# Trying substitutions in a minibinder against adenylosuccinate lyase

The target is adenylosuccinate lyase from Lactobacillales.

Target sequence: MLERYSRPEMQQIWSLQNQYQSWLEVEVLACQAWSKVGEVPEADALKITENASFTTERVQELEKVTKHDVVAFTRAVSESLGAERKWVHFGLTSTDVVDYSSGLSFKASRRRFTGRFKRVISNY

Starting binder: MEDLEAIIERAELVYKIAARIAEEITEENPDDSDDDGSPRVIAFADVLEELVRDFYERVMERAAEAQ

Backbone model:
């Protein structure tokens, strides 16, 4: 009974945690990329790489106020940082995370990057 | 303690999101733009693709070793 109850709800929590963790990785990699092209200071990108964090509970609390999951997430991550937080989500405001849950957006992305990402995926 | 399936799923999601970002940036900054910000934004998309590929390869290499 407890095991069955725990499994479905824990799967939901793990899926949401996993989704936010992937968003964090994207944010960190984006800051590193901006740093390599000269838009984000290297010291700030390093601080973000080393220190950026969140909790799923905090994101959910903030979403009640922001009414927007990506805004809630980026705010939660910014709470773990100092002045360098201004670079979180820099240059990504035109990206709509909702489109990534759409099969149409996924197909379009695969066509554009097929040659580079297809080789990496197929090797596993 | 994350399991292998969650780690792989996360890496695939990172790949999907990064591909969408790079696609939107490329669509919004065509090669014939003479905006002085466009070359840096295109360079960003190229660098992001490289960093994500390296990240994905490291994840999949560890996954293969765990099998």
């Amino acid at each position: 009974m407890l095991e069955r109850y725990s499994r479905p709800e824990m799967q939901q929590i793990w899926s949401l945690q996993n989704q936010y963790q992937s968003w964090l990785e994207v944010e960190v990699l984006a800051c590193q990329a901006w740093s390599k092209v000269g838009e984000v200071p290297e010291a700030d990108a390093l601080k973000i790489t080393e220190n950026a964090s969140f909790t799923t509970e905090r994101v959910q609390e903030l979403e009640k106020v922001t009414k927007h999951d990506v805004v809630a997430f980026t705010r939660a991550v910014s709470e773990s940082l100092g002045a360098e937080r201004k670079w979180v989500h820099f240059g990504l405001t035109s990206t709509d995370v909702v489109d990534y849950s759409s099969g149409l957006s996924f197909k379009a992305s695969r066509r554009r990057f097929t040659g580079r990402f297809k080789r990496v995926i197929s090797n596993y | 303690m994350e399991d292998l399936e969650a780690i792989i799923e996360r890496a695939e999601l990172v790949y999907k999101i990064a591909a969408r970002i790079a696609e939107e940036i490329t669509e919004e900054n065509p090669d014939d733009s003479d905006d002085d910000g466009s070359p840096r934004v295109i360079a960003f998309a190229d660098v992001l693709e490289e960093l994500v590929r390296d990240f994905y390869e490291r994840v999949m290499e560890r996954a293969a070793e765990a099998q």

All structures and binding effects here come from computation rather than measurement.

## Trial 1: E9D, R40H and A43M

The E9D/R40H/A43M variant is predicted to bind far worse than the starting design, our first incumbent, which stays. No reliable complex emerges. In the incumbent, binder R40 rests against target V37 and forms a salt bridge with E39, while binder E9 and A43 only graze the target. Histidine is shorter and mostly uncharged, so losing that bridge is a plausible cause, though the three substitutions cannot be separated.

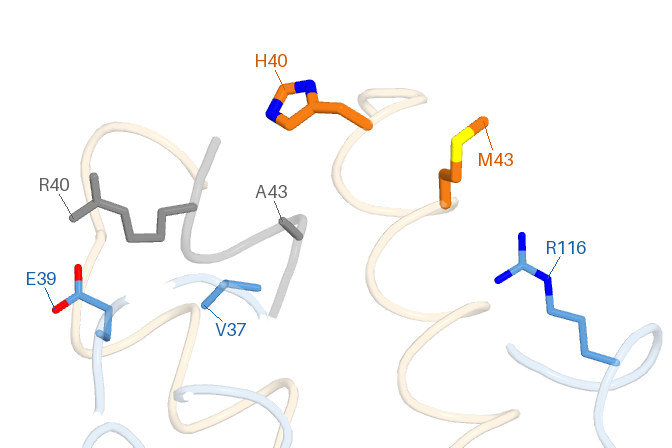
R40H and A43M overlaid on the incumbent's pose near target V37, E39 and R116, with old side chains gray, new ones orange and target residues blue. Here and below, any dashes link polar atoms that lie close in one sampled model; the description keeps to bonds found in a majority of the models.

## Trial 2: E23L and F55M

Set against the incumbent, the E23L/F55M variant is judged far weaker in predicted binding and is dropped. Binder L23 reaches target F113, where the glutamate had no lasting partner. However, binder F55 lay against target E25 and L29, and methionine keeps neither contact. Binder R10 also loses its packing against target N18. Losing the broad aromatic ring may outweigh the gains, which include binder K16 meeting target Y100 and binder I21 meeting target V97.

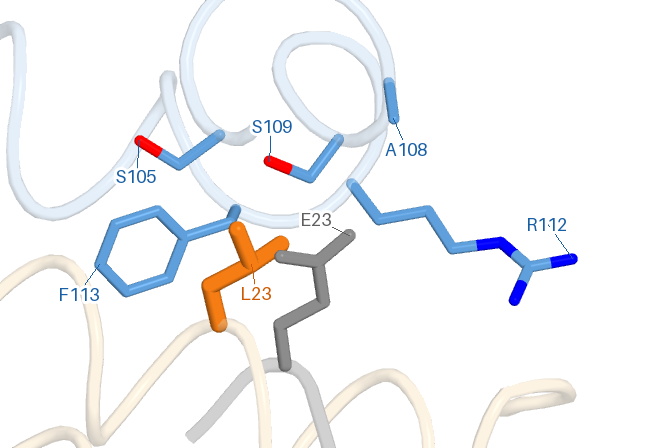
E23L near target S109, R112 and F113.

## Trial 3: R10M, A19L, R20N and E28L

Should R10M, A19L, R20N and E28L be adopted, the target is expected to be held about as tightly, so the incumbent remains. Binder M10 still touches target Q21 and S22 but lacks arginine's hydrogen bond to N18. Binder N20 trades a salt bridge with target D99 for contact with Y100, and neither new leucine engages. The lost polar contacts may be dispensable, or offset as the binder repositions and its V52 meets target L29.

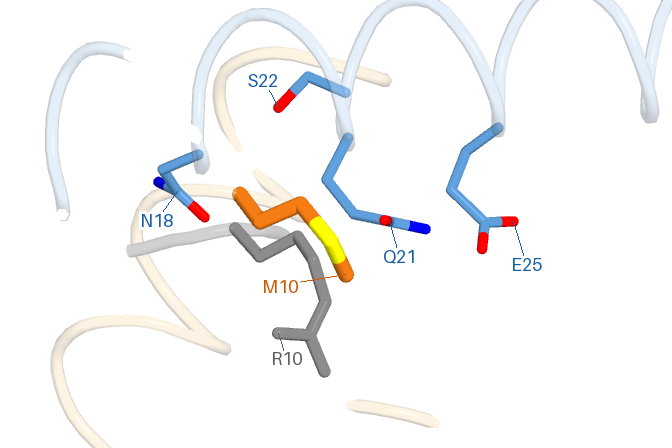
R10M beside target N18, Q21, S22 and E25.

## Trial 4: Y15E, R40Y and E61L

With Y15E, R40Y and E61L in place, the modelled binder falls far short of the incumbent and is set aside. It has no dependable placement on the target. Glutamate puts a charge where binder Y15 touched the hydrophobic target I121, and tyrosine cannot reproduce the salt bridge from binder R40 to target E39. Binder E61 had no stable contact to lose. Suspicion again falls on position 40, but position 15 could matter too.

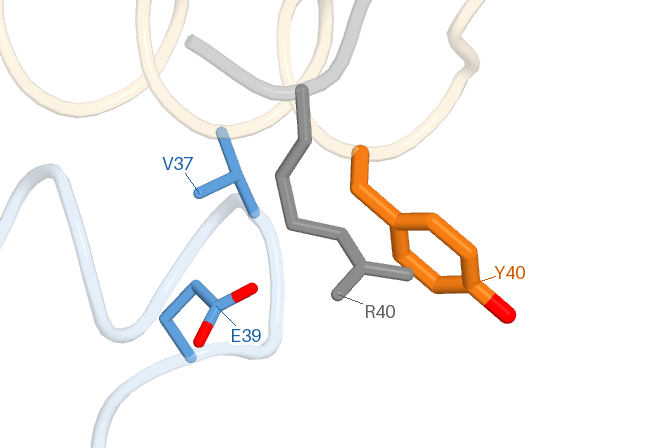
R40Y overlaid on the incumbent's pose beside target V37 and E39.

## Trial 5: E23M and F44I

The prediction for E23M with F44I is much poorer binding, and the incumbent stands. The variant yields no trustworthy complex. Binder F44 sits in a hydrophobic patch formed by target A30, A33, W34 and L92, which the smaller, branched isoleucine probably cannot fill. Binder E23 has no regular partner, although both trials that replace it fare badly, so it cannot be cleared.

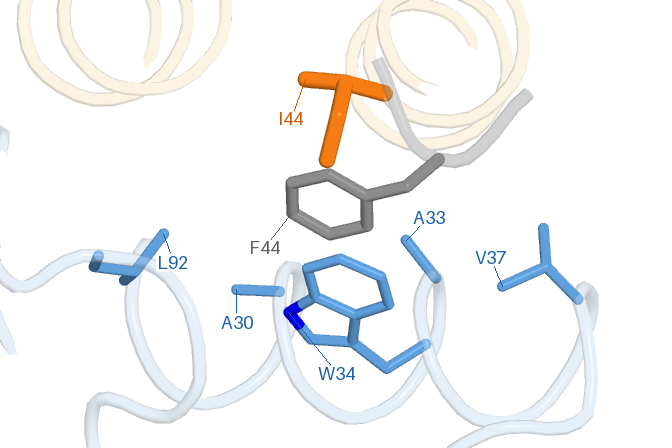
F44I overlaid on the incumbent's pose among target A30, A33, W34, V37 and L92.

## Trial 6: E24R, L48D and L51A

Compared with the incumbent, E24R/L48D/L51A is computed to bind far worse and is not kept. Its position on the target is uncertain. Aspartate brings a charge to where binder L48 touched target L29, and alanine removes most of the side chain that binder L51 laid against target Q32, A33 and K36. Arginine should relieve the repulsion between binder E24 and target D99, but any benefit may be swamped by the loss of both leucines.

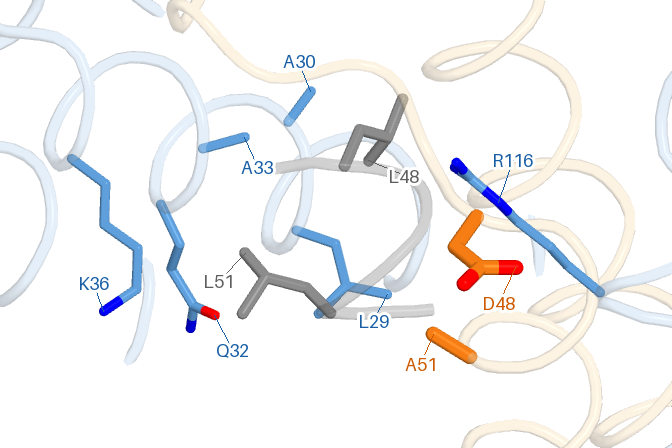
L51A and L48D overlaid on the incumbent's pose near target L29, Q32, A33 and K36.

## Trial 7: L13R and V59Q

If L13R and V59Q are adopted, the target is predicted to be held more tightly, and this variant becomes the incumbent. Binder R13 touches target Q19 and S22, just as leucine did, while binder position 59 makes no lasting contact before or after. A long side chain with a charged tip may suit those polar neighbours better. The binder also settles differently, however, and the contacts alone do not explain the gain.

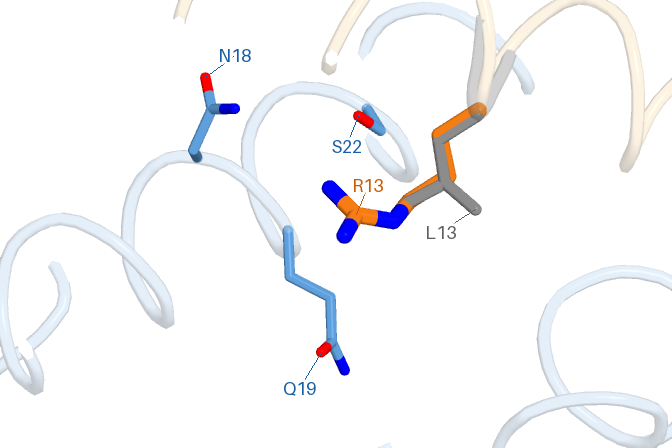
L13R near target N18, Q19 and S22, with the old binder overlaid on the new pose.

## Trial 8: D3T, V14T, A18L and V52A

Carrying D3T, V14T, A18L and V52A, the binder appears in the model to outbind the incumbent, and all four are carried forward. Binder V14 touched target S22, E25 and V26. Threonine, similar in size, stays against E25 and adds a hydrogen bond to S22. Binder L18 reaches target V26 and L29, which alanine did not.

Meanwhile, binder A52 gives up target L29, binder L48 moves from L29 to target A33, and binder position 3 stays unengaged. Matching a hydroxyl to the polar spot and a leucine to the hydrophobic one plausibly helps, though neither is tested alone.

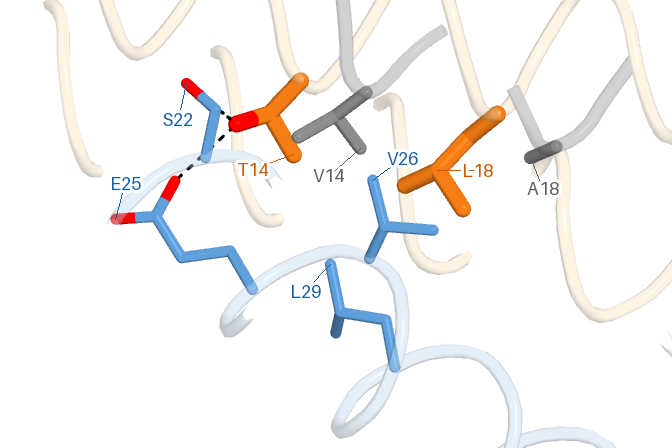
V14T and A18L against target S22, E25, V26 and L29.

## Trial 9: M1N, E24R and A63V

The M1N/E24R/A63V variant is predicted to bind the target better and takes over as incumbent. Binder E24 has by now no persistent contact, whereas R24 lies against target D96 and forms a salt bridge with it. The binder shifts, and its R13 also reaches target D99. Binder positions 1 and 63 remain uninvolved, so positive charge facing these aspartates is the likeliest explanation. E24R was also part of trial 6, a reminder that a poor combination can hide a potentially useful substitution.

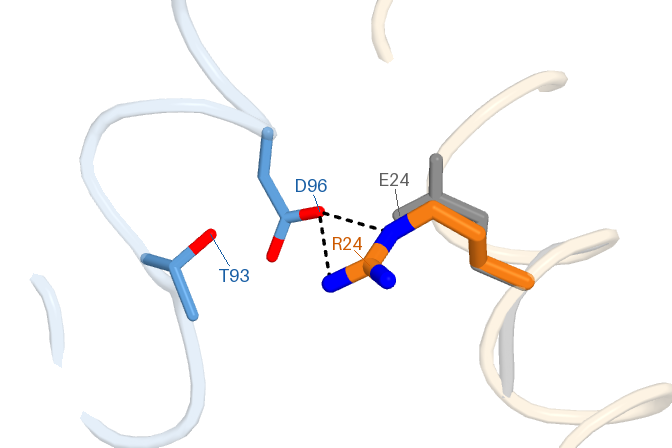
E24R near target T93 and D96, with the old binder overlaid on the new pose.

## Trial 10: I8K, E12L and L48R

Weighed against the incumbent, I8K/E12L/L48R has far weaker computed binding and is discarded. No convincing bound arrangement is found. Binder I8 had no firm contact and E12 only brushed target F106, but binder L48 sat against target A30 and A33. These small nonpolar residues offer nothing to balance arginine's charge. Together with L48D, this suggests that charge of either sign is unwelcome here.

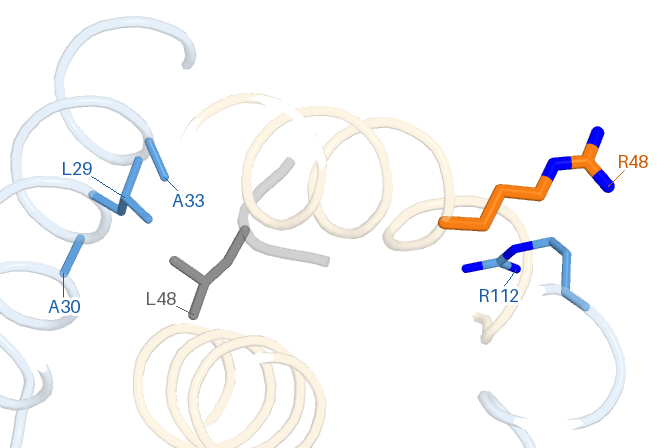
L48R overlaid on the incumbent's pose near target L29, A30, A33 and R112.

## Trial 11: K16R and D36A

Adopting K16R and D36A should leave the predicted hold on the target about equal, so the incumbent is retained. Binder K16 lay against target F106. In a shifted pose, arginine instead forms a salt bridge with target D99 and a hydrogen bond with S101. Binder position 36, in a loop, engages in neither form. The new polar contacts may merely compensate for the lost packing.

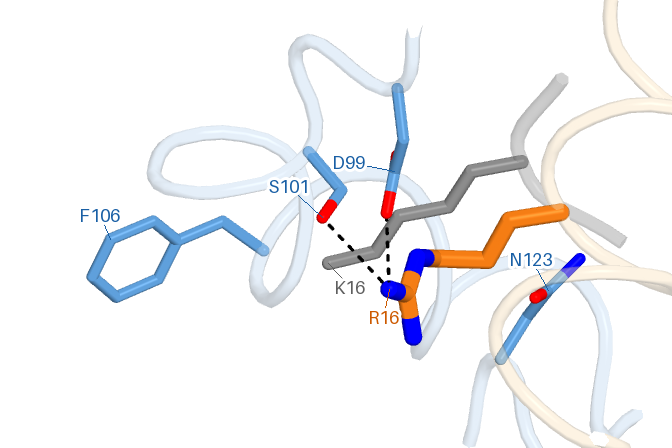
K16R among target D99, S101, F106 and N123.

## Trial 12: L4A, E12N, V41A and E57R

With L4A, E12N, V41A and E57R, the binder looks set to match the incumbent in predicted binding, and none is kept. Binder positions 4 and 57 have no stable contacts, and the faint ones from binder E12 to target F106 and binder V41 to target W34 disappear. Elsewhere, binder D46 gains a salt bridge with target R116 while binder L48 leaves target A30. The substituted positions seem peripheral to binding.

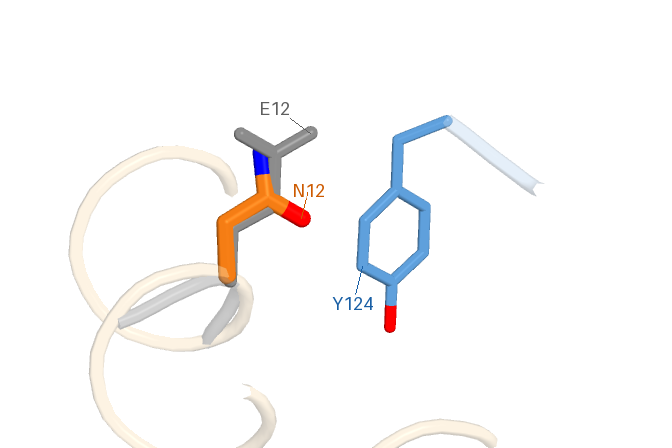
E12N with target Y124, the old binder overlaid on the new pose.

## Trial 13: T14S, I21K, L48I and L51F

The T14S/I21K/L48I/L51F variant is expected to bind far worse, leaving the incumbent in place. It cannot be placed with confidence, and every substitution alters an interface residue. Serine keeps the hydroxyl with which binder T14 bonded to target S22 and E25, but loses a methyl. Lysine brings charge to where binder I21 touched target L92 and D96. Isoleucine and phenylalanine reshape binder L48 and L51, both of which rested on target A33. Staying hydrophobic may not suffice there, but no single cause can be identified.

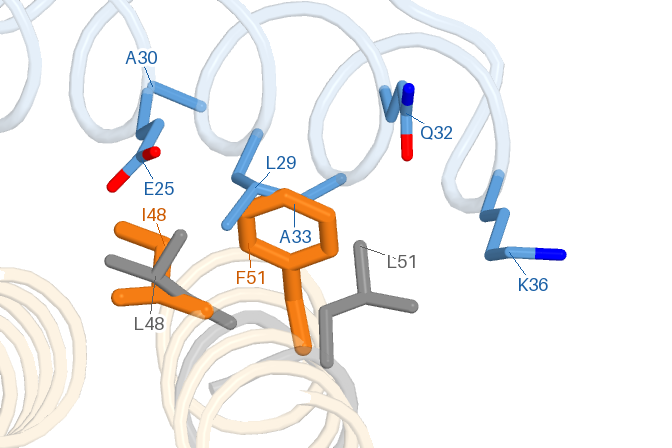
L51F and L48I overlaid on the incumbent's pose near target A30, Q32, A33 and K36.

## Trial 14: A6Q and Y56R

Beside the incumbent, the A6Q/Y56R variant is judged equivalent in modelled binding and is not adopted. Binder A6 made a backbone hydrogen bond with target N18, which glutamine only skims, and binder R56 loses tyrosine's faint contact with target F117. As the binder moves, its R10 loses hydrogen bonds to target N18 and S22, its R13 leaves S22, and its F55 meets target Y124. The polar contacts around target N18 appear negotiable.

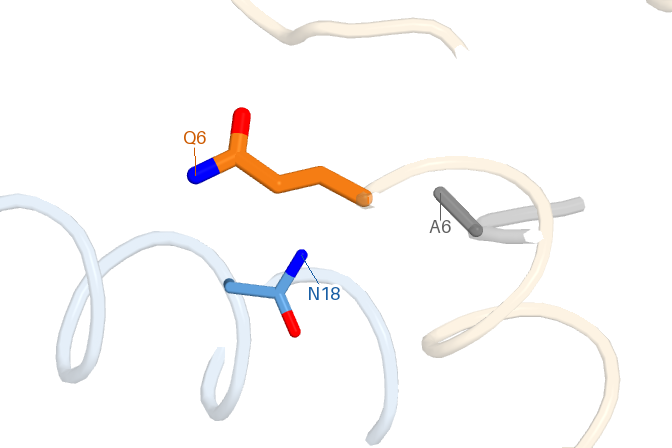
A6Q beside target N18.

## Trial 15: L4P, E5A and K16R

Were L4P, E5A and K16R adopted, the target would be held about as tightly by prediction, so the incumbent continues. Binder positions 4 and 5 stay uninvolved, and binder R16 again swaps target F106 for a salt bridge with D99. Binder R40 gains a hydrogen bond to the backbone of target V37, while binder R10 loses its bond to target N18. Binder R13 already pairs with target D99, which may explain why another arginine adds little.

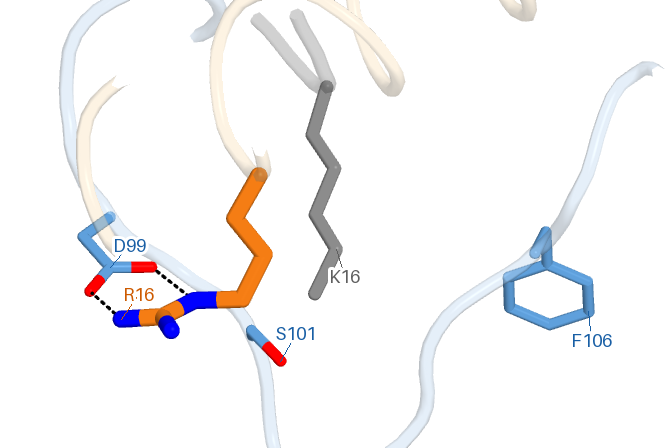
K16R near target D99, S101 and F106.

## Trial 16: E9R, I21L and V41A

With E9R, I21L and V41A in place, the binder appears to equal the incumbent in computed binding, and the incumbent stays. Binder L21 preserves isoleucine's contacts with target L92 and D96, suggesting that either hydrophobic shape fits. Binder positions 9 and 41 give up only marginal contacts. The adjusted pose costs binder R10 its hydrogen bonds to target N18 and S22, and binder L48 its contact with target A30, without an evident penalty.

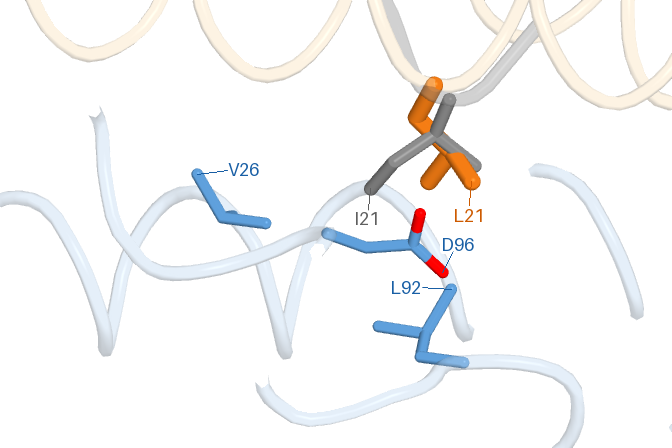
I21L beside target V26, L92 and D96.

## What this target wants from a binder

The best design is the incumbent from trial 9, carrying M1N, D3T, L13R, V14T, A18L, E24R, V52A, V59Q and A63V. It is predicted to bind far better than the starting design, with a confidently modelled interface.

Final binder: NETLEAIIERAERTYKILARIAERITEENPDDSDDDGSPRVIAFADVLEELARDFYERQMERVAEAQ

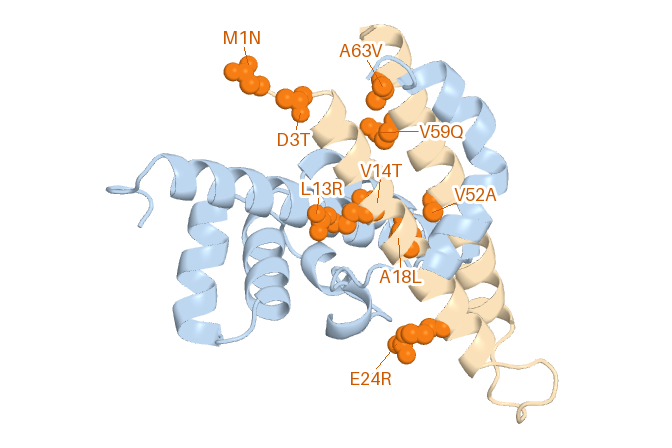
The final complex, with the target pale blue, the binder pale orange and side chains that differ from the start as orange spheres.

On the binder's first helix, the predictions favor side chains matched to a mixed surface. Arginines at 13 and 24 pair with target D99 and D96, and threonine at 14 hydrogen-bonds to target S22 and E25. Leucine at 18 covers target V26 and L29, and isoleucine or leucine at 21 meets target L92.

On the second helix, they favor keeping aromatic F44 and F55 and leucines at 48 and 51, which cover the target helix from E25 to K36, along with R40 opposite target E39. Every variant altering one of these is predicted to bind far worse, although each also carries other substitutions.

The predictions argue against putting charge at binder position 48, shrinking or reshaping these hydrophobic anchors, or removing the positive charge at 40. Extra polar contacts at binder position 16 bring no evident gain, and the hydrogen bonds to target N18 seem less important than the hydrophobic fit.